Reading antibody substitutions against a spore germination domain protein

The target is a bacterial spore germination immunoglobulin-like domain-containing protein from Bacillaceae. Its modelled binding site spans strands, loops and a short helix.

Target sequence: MKKAFMIISTVFILSACGNQPDKASDPITETTHDVYANFQNVDIQLENNQAIITGNVNASNDEFYFQVEQEDHILKEEEKVTVDGEWSDFSFRIDITDEMKELDEVVIVKMYTKGEDGKIINPNYIPLDLKEV

Starting antibody Fv: VH: QVQLVQSGAEVKKPGASVKVSCKASGYIFEQLYIHWVRQAPGQGLEWMGNIQIALGITKYAPRLQDRVTMTRDTSTSTVYMELSSLRSEDTAVYYCARYKNNKGGLAYWGQGTTVTVSS VL: DVVMTQSPLSLPVTLGQPASISCKSSQSLTVSSGRTLLNWFQQRPGQSPRRLIYEASNRASGVPDRFSGSGSGTDFTLKISRVEAEDVGVYYCMQTRANVKTFGQGTRLEIK

Folding the sequences together gives this model.
């Protein structure tokens, strides 16, 4: 069983809070906070025509999402993963299809969270190396 | 709106290199591939290669793989294509292009960059 | 490399008449899910290519309904039901099934 190498990338957070903390010019109606999901120790295991992705996540809203893509095509629609607490363990599975193996383009698992407007935040891209299965 | 804006025309001598830029706007730059396609005067389209932006994974046409390099700079949302050891046969218009999610093919194209190689 | 062969290479058409362009691939472009990875492009004089059809038969956004694509496996056809003056240009098929993407030679459409 060959273990896929995973480069843990800290994805640059594109949503910046530009407000100065020492100037209170706006009304405060609720606590505002940064939305994030940080990943550690991500491991990929390929068994029984599945990819098993495990690791630890620190998610501000106790959830993240994943989606599976190959070049220009969404192979698995977005799925929510609920987690509990700081640096919670996570695990999810992805079925490996015949199409994934037929095409030479890399299959990518995208893991991310969402801001209040529903926009994708902190996407982390994980390649699946299906040629060693 | 999605836009791909390329650098200006280049005139080069044989044996030199050229580096063409393609600046992307109107979408999250890291999500998709950028492809490069060239067209010699009066000729058809030739795919040169692509780069997957998030991971920097490249694939090149075998005829060009020894001379072409594609890179990206996510801080400026820019992809670069560099072609070395230029020959007169490399005279062409060079296009960057990208797919649209779930609607394959090259949906968005840059305006093209003319590269002329002459002694 | 997958070889893409277009015919005809030159296509003079009377305004208002139909046009048909053939594209053949050296290997099947259909994957096990049933997707067929063949695209059609139009290049008007002096312009960048414009996508017309993706996945053999799906018309891209903003493309007039007089354009249609058909075919599967290795044999593909682009049809224009009524040619208009703005349709002058070169038409290309392109496969994306293989890692190395390849175009047909192009078909130059002219109004005669």
């Amino acid at each position: 069983m060959k273990k896929a190498f995973m480069i843990i990338s800290t994805v640059f957070i594109l949503s910046a809070c530009g407000n100065q903390p020492d100037k209170a010019s706006d009304p405060i109606t609720e606590t505002t906070h940064d939305v994030y999901a940080n990943f550690q120790n991500v491991d990929i295991q390929l068994e029984n025509n599945q990819a098993i992705i495990t690791g630890n996540v620190n998610a501000s809203n106790d959830e993240f999402y994943f989606q599976v893509e190959q070049e220009d095509h969404i192979l698995k629609e977005e799925e929510k993963v609920t987690v509990d607490g700081e640096w919670s363990d996570f695990s999810f599975r992805i079925d490996i299809t015949d199409e994934m193996k037929e095409l030479d383009e890399v299959v990518i698992v995208k893991m991310y969270t969402k801001g209040e407007d529903g926009k994708i935040i902190n996407p982390n891209y994980i390649p699946l190396d299906l040629k060693e299965v | 709106q999605v836009q791909l804006v390329q650098s200006g025309a280049e005139v080069k001598k044989p044996g030199a290199s050229v580096k063409v830029s393609c600046k992307a706007s109107g979408y999250i730059f890291e999500q998709l591939y950028i492809h490069w396609v060239r067209q010699a005067p009066g000729q058809g389209l030739e795919w040169m290669g692509n780069i997957q932006i998030a991971l920097g994974i490249t694939k090149y046409a075998p005829r060009l793989q020894d001379r072409v390099t594609m890179t990206r700079d996510t801080s400026t949302s820019t992809v670069y294509m560099e072609l070395s050891s230029l020959r007169s046969e490399d005279t062409a218009v060079y296009y960057c292009a990208r797919y649209k999610n779930n609607k394959g093919g090259l949906a968005y194209w840059g305006q093209g960059t003319t590269v002329t190689v002459s002694s | 490399d997958v070889v893409m062969t277009q015919s005809p290479l030159s296509l003079p058409v009377t305004l208002g008449q139909p046009a048909s362009i053939s594209c053949k691939s050296s290997q099947s472009l259909t994957v096990s899910s049933g997707r067929t990875l063949l695209n059609w492009f139009q290049q008007r004089p002096g312009q960048s290519p414009r996508r017309l059809i993706y996945e053999a038969s799906n018309r891209a956004s903003g493309v007039p309904d007089r354009f249609s694509g058909s075919g599967s496996g290795t044999d593909f056809t682009l049809k224009i039901s009524r040619v208009e003056a703005e349709d002058v240009g070169v038409y290309y098929c392109m496969q994306t099934r293989a890692n190395v993407k390849t175009f047909g030679q192009g078909t130059r459409l002219e109004i005669k």

All structures and changes in binding here come from calculation, not experiment. H: and L: mark the antibody's heavy and light chains, and target residues have no prefix. Numbering is sequential along each chain. Each variant is built from and compared with the reference, the best design so far.

What follows from H:G104N in CDR-H3? Predicted binding is weaker. The glycine only grazes Asp72, and asparagine finds no steady partner. Nearby H:Asn102 loses its backbone hydrogen bond with Asp72 and its packing against Ile74, suggesting that glycine helps the loop adopt a suitable shape.

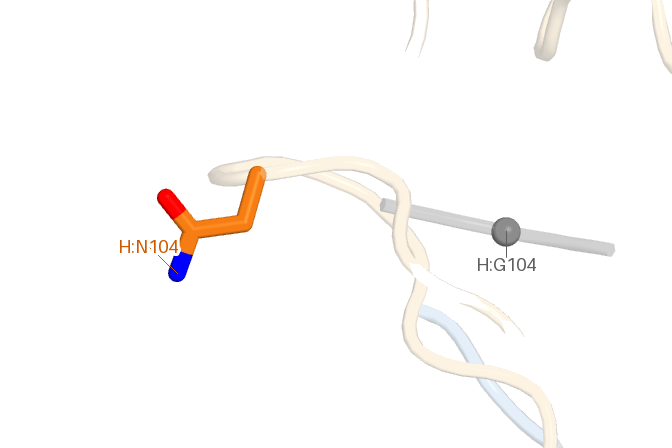
H:G104N, with the old residue gray and the new orange; target residues, blue in close-ups, are too distant to appear here. These views use one predicted model apiece and draw its polar contacts as dashes; some don't hold up in repeat predictions, and the text doesn't count them.

How does L:N99K in CDR-L3 fare? It is predicted to be tolerated, leaving the reference unchanged. Lysine rests against Asp104 as asparagine does, without forming a salt bridge. Placing opposite charges nearby does not ensure that they pair.

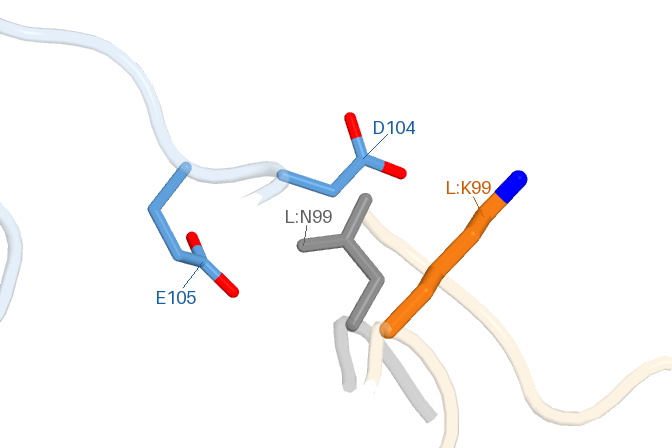
L:N99K beside target Asp104 and Glu105.

What does H:Y33K do in CDR-H1? It is expected to hurt. Tyrosine lies against Glu71 and hydrogen-bonds to Glu105, whereas lysine forms salt bridges with both. These may not repay the loss of ring packing and the cost of stripping water from charged groups.

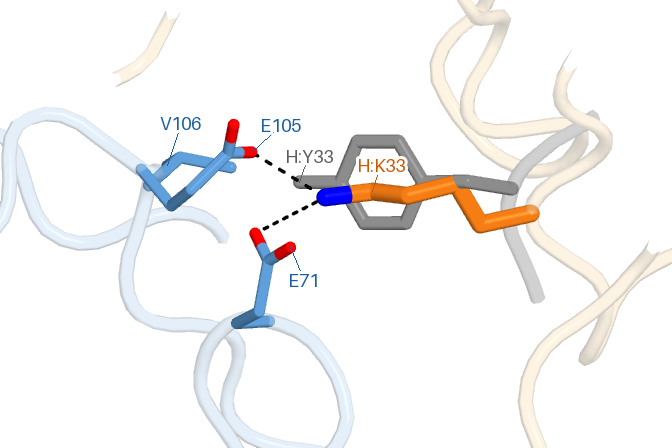
H:Y33K with target Glu71, Glu105 and Val106.

What about H:Y33E together with H:G104N? The calculation disfavors the pair. Glutamate still touches Glu71 but brings negative charge close to it and Glu105, while H:Asn104 again lacks a partner. Repulsion is plausible, although H:G104N is already unfavorable alone.

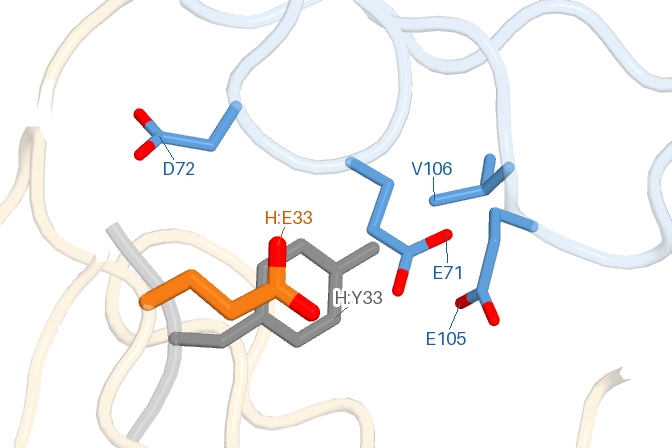
H:Y33E with target Glu71, Asp72, Glu105 and Val106.

How do H:L55N and H:Y99H act together? Predicted binding is far weaker. In CDR-H2, leucine covers Ile108, Tyr125 and Pro127. Asparagine touches Ile7 instead, and H:Glu30, H:Gln52 and H:Ala54 also lose their hold on that hydrophobic patch. In CDR-H3, histidine keeps tyrosine's packing against Glu71 and Asp72 but loses the hydrogen bond to Glu71. Uncovering the patch is a likely cause, though neither substitution is isolated.

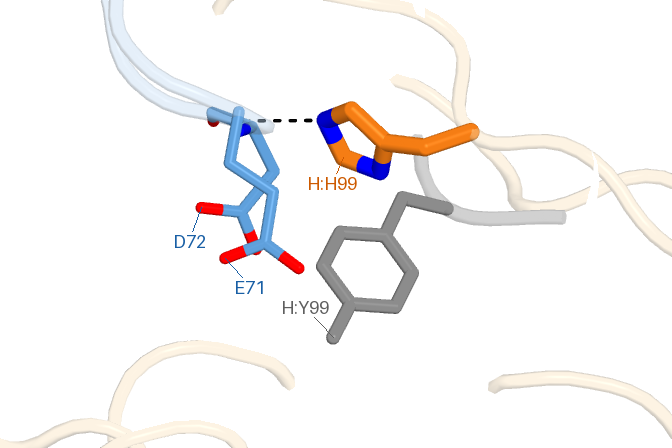
H:Y99H beside target Glu71 and Asp72.

What happens with L:V31R in CDR-L1? The predicted effect is strongly negative. Valine fits against Glu99 and Leu103. Arginine retains these contacts and adds others, including salt bridges to Glu99 and Glu102, but the antibody shifts and CDR-H3 loses hydrogen bonds to Glu71, His73 and Ile74. The longer side chain seems to fit only at another loop's expense.

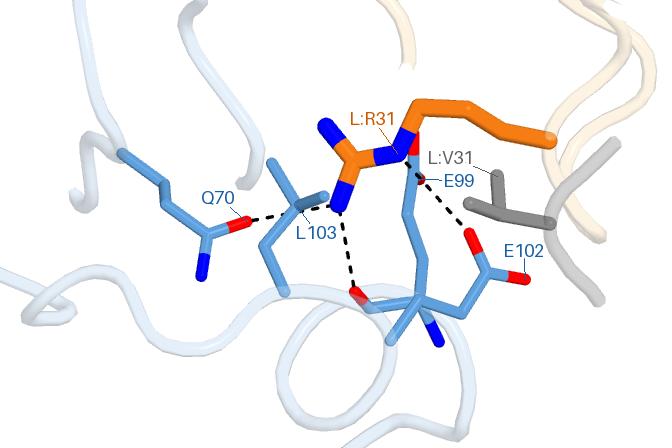
L:V31R among target Gln70, Glu99, Glu102 and Leu103.

Where does L:L37V with L:N99Y lead? The combination is predicted to be damaging. Valine preserves leucine's contact with Leu103, and tyrosine stays against Asp104 while adding a hydrogen bond through its own backbone. Losses elsewhere may matter more: the L:Arg97 salt bridge to Glu102 and the H:Glu30 contact with Tyr125 disappear.

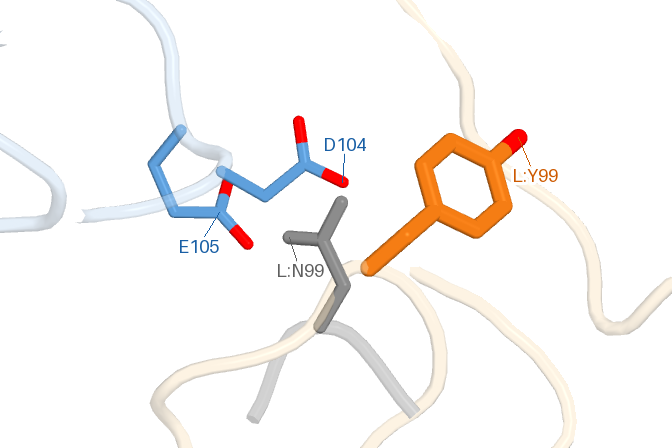
L:N99Y beside target Asp104 and Glu105.

What comes of H:Y99M with L:A98G? Predicted binding is about the same, and neither is kept. Methionine gives up tyrosine's contacts with Glu71 and merely brushes Asp72, while the light-chain position has no steady partner before or after. The tyrosine's hydrogen bond therefore appears dispensable.

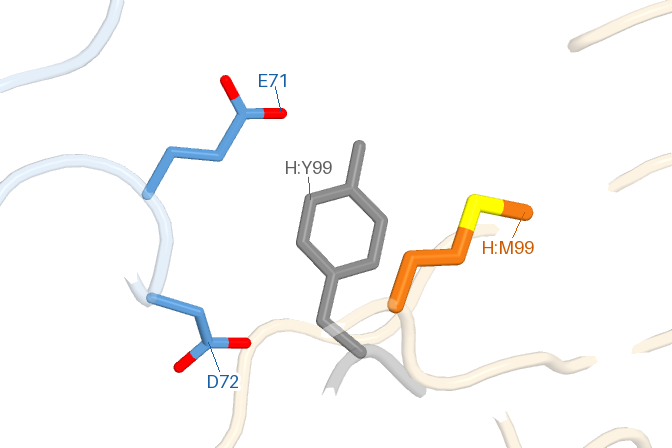
H:Y99M with target Glu71 and Asp72.

How does H:Q52F in CDR-H2 compare? The predicted effect is neutral, so the reference stands. Phenylalanine keeps glutamine's contact with Ile108 and reaches Tyr125, but H:Leu55 loses Ile108. Packing may simply be redistributed between neighbors.

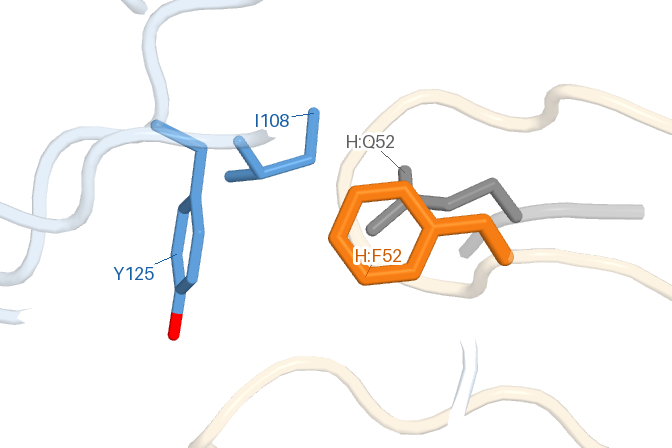
H:Q52F beside target Ile108 and Tyr125.

What is the effect of L:S32F with L:K101H? They are expected to hurt. In CDR-L1, phenylalanine trades serine's side-chain hydrogen bonds to Glu102 and the Glu99 backbone for packing against Asp98 and Glu102. In CDR-L3, histidine loses lysine's salt bridges to Glu71 and Glu105. Both remove polar partners from acidic groups, so either could be responsible.

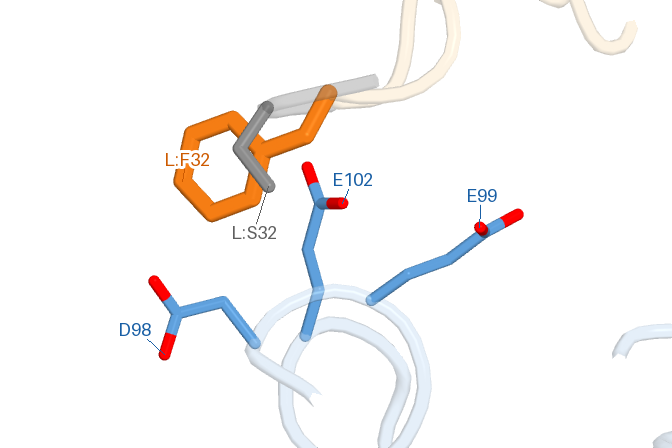
L:S32F with target Asp98, Glu99 and Glu102.

What does H:Q31D do in CDR-H1? Predicted binding is stronger, and this variant becomes the reference. Glutamine only skims the surface, whereas aspartate forms a salt bridge with Lys110 and both touches and hydrogen-bonds to Tyr125. Matching a positive residue within this largely acidic site apparently outweighs the CDR-H3 hydrogen bonds lost at Glu71 and Asp72.

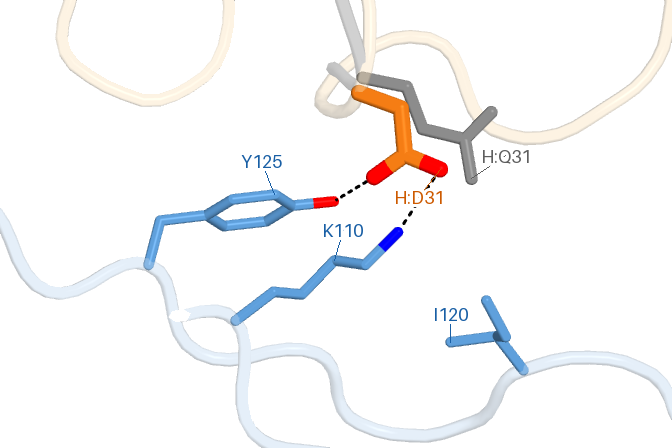
H:Q31D with target Lys110, Ile120 and Tyr125.

How does H:L55G with H:K100R fare? The calculation strongly disfavors it. Glycine abandons leucine's contacts with Ile108 and Pro127, and other packing on Ile108 and Tyr125 also goes. In CDR-H3, arginine stays against Ile74 but lacks lysine's salt bridge to Glu69. Either loss could count, though replacing H:Leu55 again accompanies a large predicted drop.

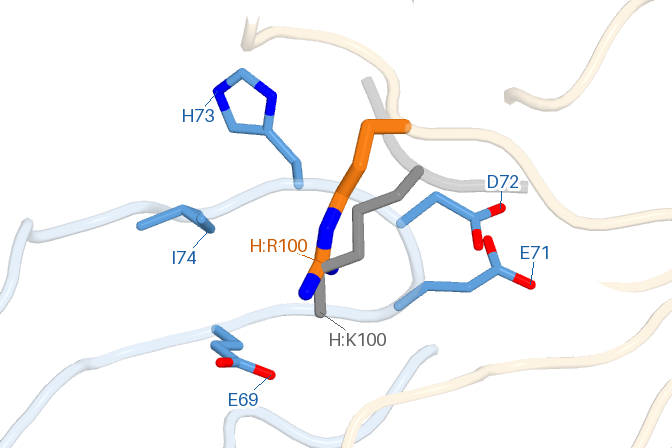
H:K100R with target Glu69, Glu71, Asp72, His73 and Ile74.

What follows from H:D31M with L:R97K? Predicted binding is much weaker. Methionine cannot reproduce aspartate's salt bridge to Lys110 and loses its hydrogen bond to Tyr125. In CDR-L3, lysine keeps arginine's salt bridge to Glu102 but not its contact with Leu103. This fits an important role for H:Asp31, although the light-chain substitution may contribute.

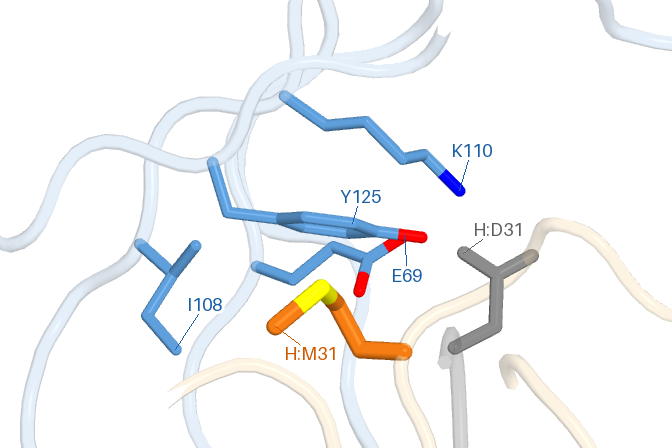
H:D31M with target Glu69, Ile108, Lys110 and Tyr125.

What results from H:I28T with H:Q52F? The predicted effect is negative. Threonine in CDR-H1 loses isoleucine's contact with Ile120. Phenylalanine again spans Ile108 and Tyr125, while H:Leu55 leaves Ile108 and H:Ile57 leaves Val106. Since H:Q52F alone is neutral on the earlier reference, H:I28T is the likelier cause.

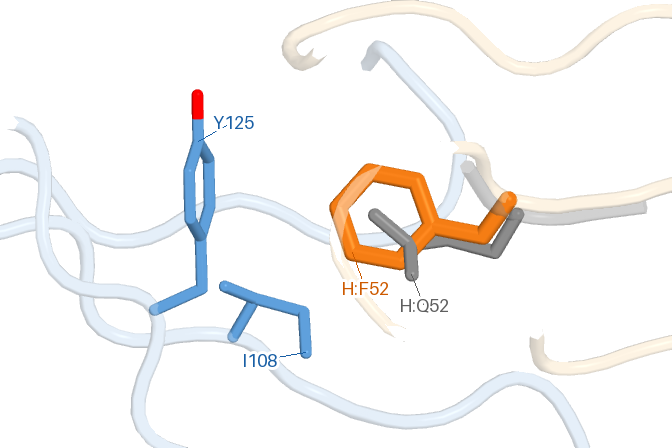
H:Q52F, in the variant with H:I28T, beside target Ile108 and Tyr125.

And what results from H:Q52F with H:Y99N? The calculation favors this pair, and both enter the reference. Phenylalanine adds its Tyr125 contact as before. Asparagine settles against Asp72, which tyrosine scarcely reaches once H:Asp31 is present, and the H:Gly105 backbone gains a hydrogen bond to Asp72. The smaller residue may let CDR-H3 sit closer, but H:Y99N is not tested alone.

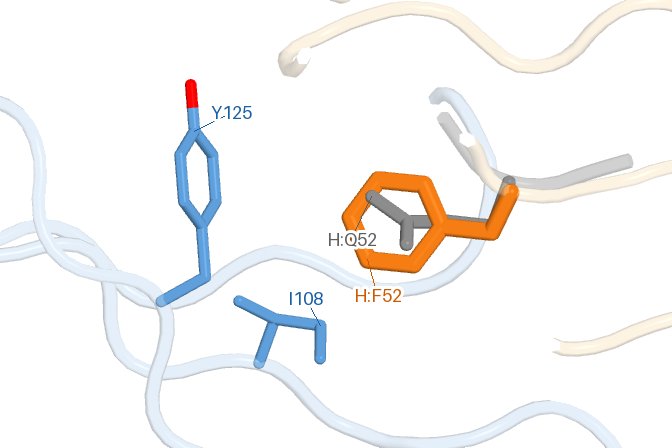
H:Q52F, in the variant with H:Y99N, beside target Ile108 and Tyr125.

What happens with H:L32R and L:V100P? They are predicted to be advantageous, and both are kept. In CDR-H1, leucine has no steady partner, whereas arginine forms salt bridges with Glu69 and Asp72 despite lying near the positive Lys110. H:Tyr33 gains a backbone hydrogen bond to Asp72, and H:Asn50 replaces it in bonding to Glu105, while H:Ile28 and H:Glu30 lose their packing. Charge pairing is a plausible explanation. Neither valine nor proline in CDR-L3 steadily touches the target, but an effect on loop shape remains possible.

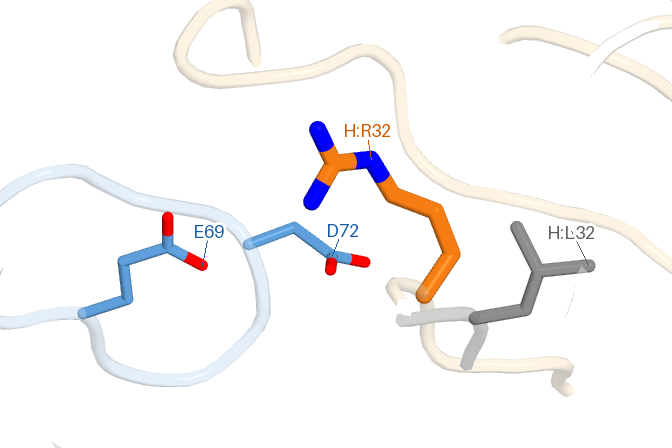
H:L32R beside target Glu69 and Asp72.

The best design overall carries H:Q31D, H:L32R, H:Q52F, H:Y99N and L:V100P, and its predicted binding is far stronger than that of the starting antibody.

Final sequence: VH: QVQLVQSGAEVKKPGASVKVSCKASGYIFEDRYIHWVRQAPGQGLEWMGNIFIALGITKYAPRLQDRVTMTRDTSTSTVYMELSSLRSEDTAVYYCARNKNNKGGLAYWGQGTTVTVSS VL: DVVMTQSPLSLPVTLGQPASISCKSSQSLTVSSGRTLLNWFQQRPGQSPRRLIYEASNRASGVPDRFSGSGSGTDFTLKISRVEAEDVGVYYCMQTRANPKTFGQGTRLEIK

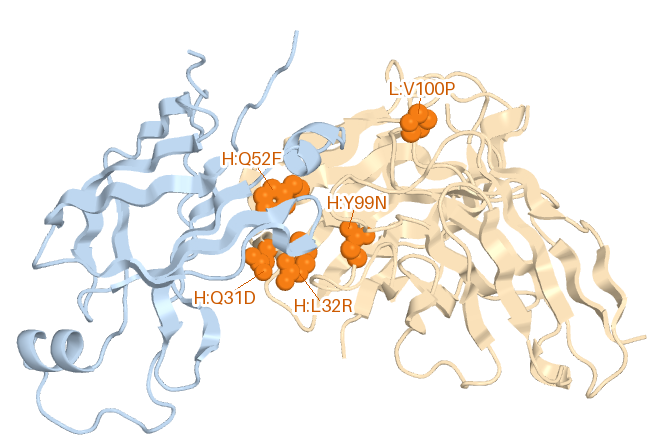
The final complex, with the target pale blue, the antibody pale orange and side chains that differ from the start as orange spheres.

Against this target, the predictions favor locally matched charges: H:Asp31 at Lys110, H:Arg32 at Glu69 and Asp72, and L:Lys101 at Glu71 and Glu105. They favor hydrophobic cover over Ile108, Tyr125 and Pro127, with H:Leu55 retained and H:Phe52 accepted beside it. The preferred design also keeps aromatic H:Tyr33 against Glu71, small polar H:Asn99 at Asp72 and L:Ser32 at the helix, and flexible H:Gly104 in CDR-H3. Several of these preferences rest on paired substitutions.

The predictions argue against uncovering the hydrophobic patch, replacing H:Tyr33 with a charged residue, or exchanging compact L:Val31 for arginine. Even on this acidic surface, added positive charge is expected to help only where it preserves the surrounding fit.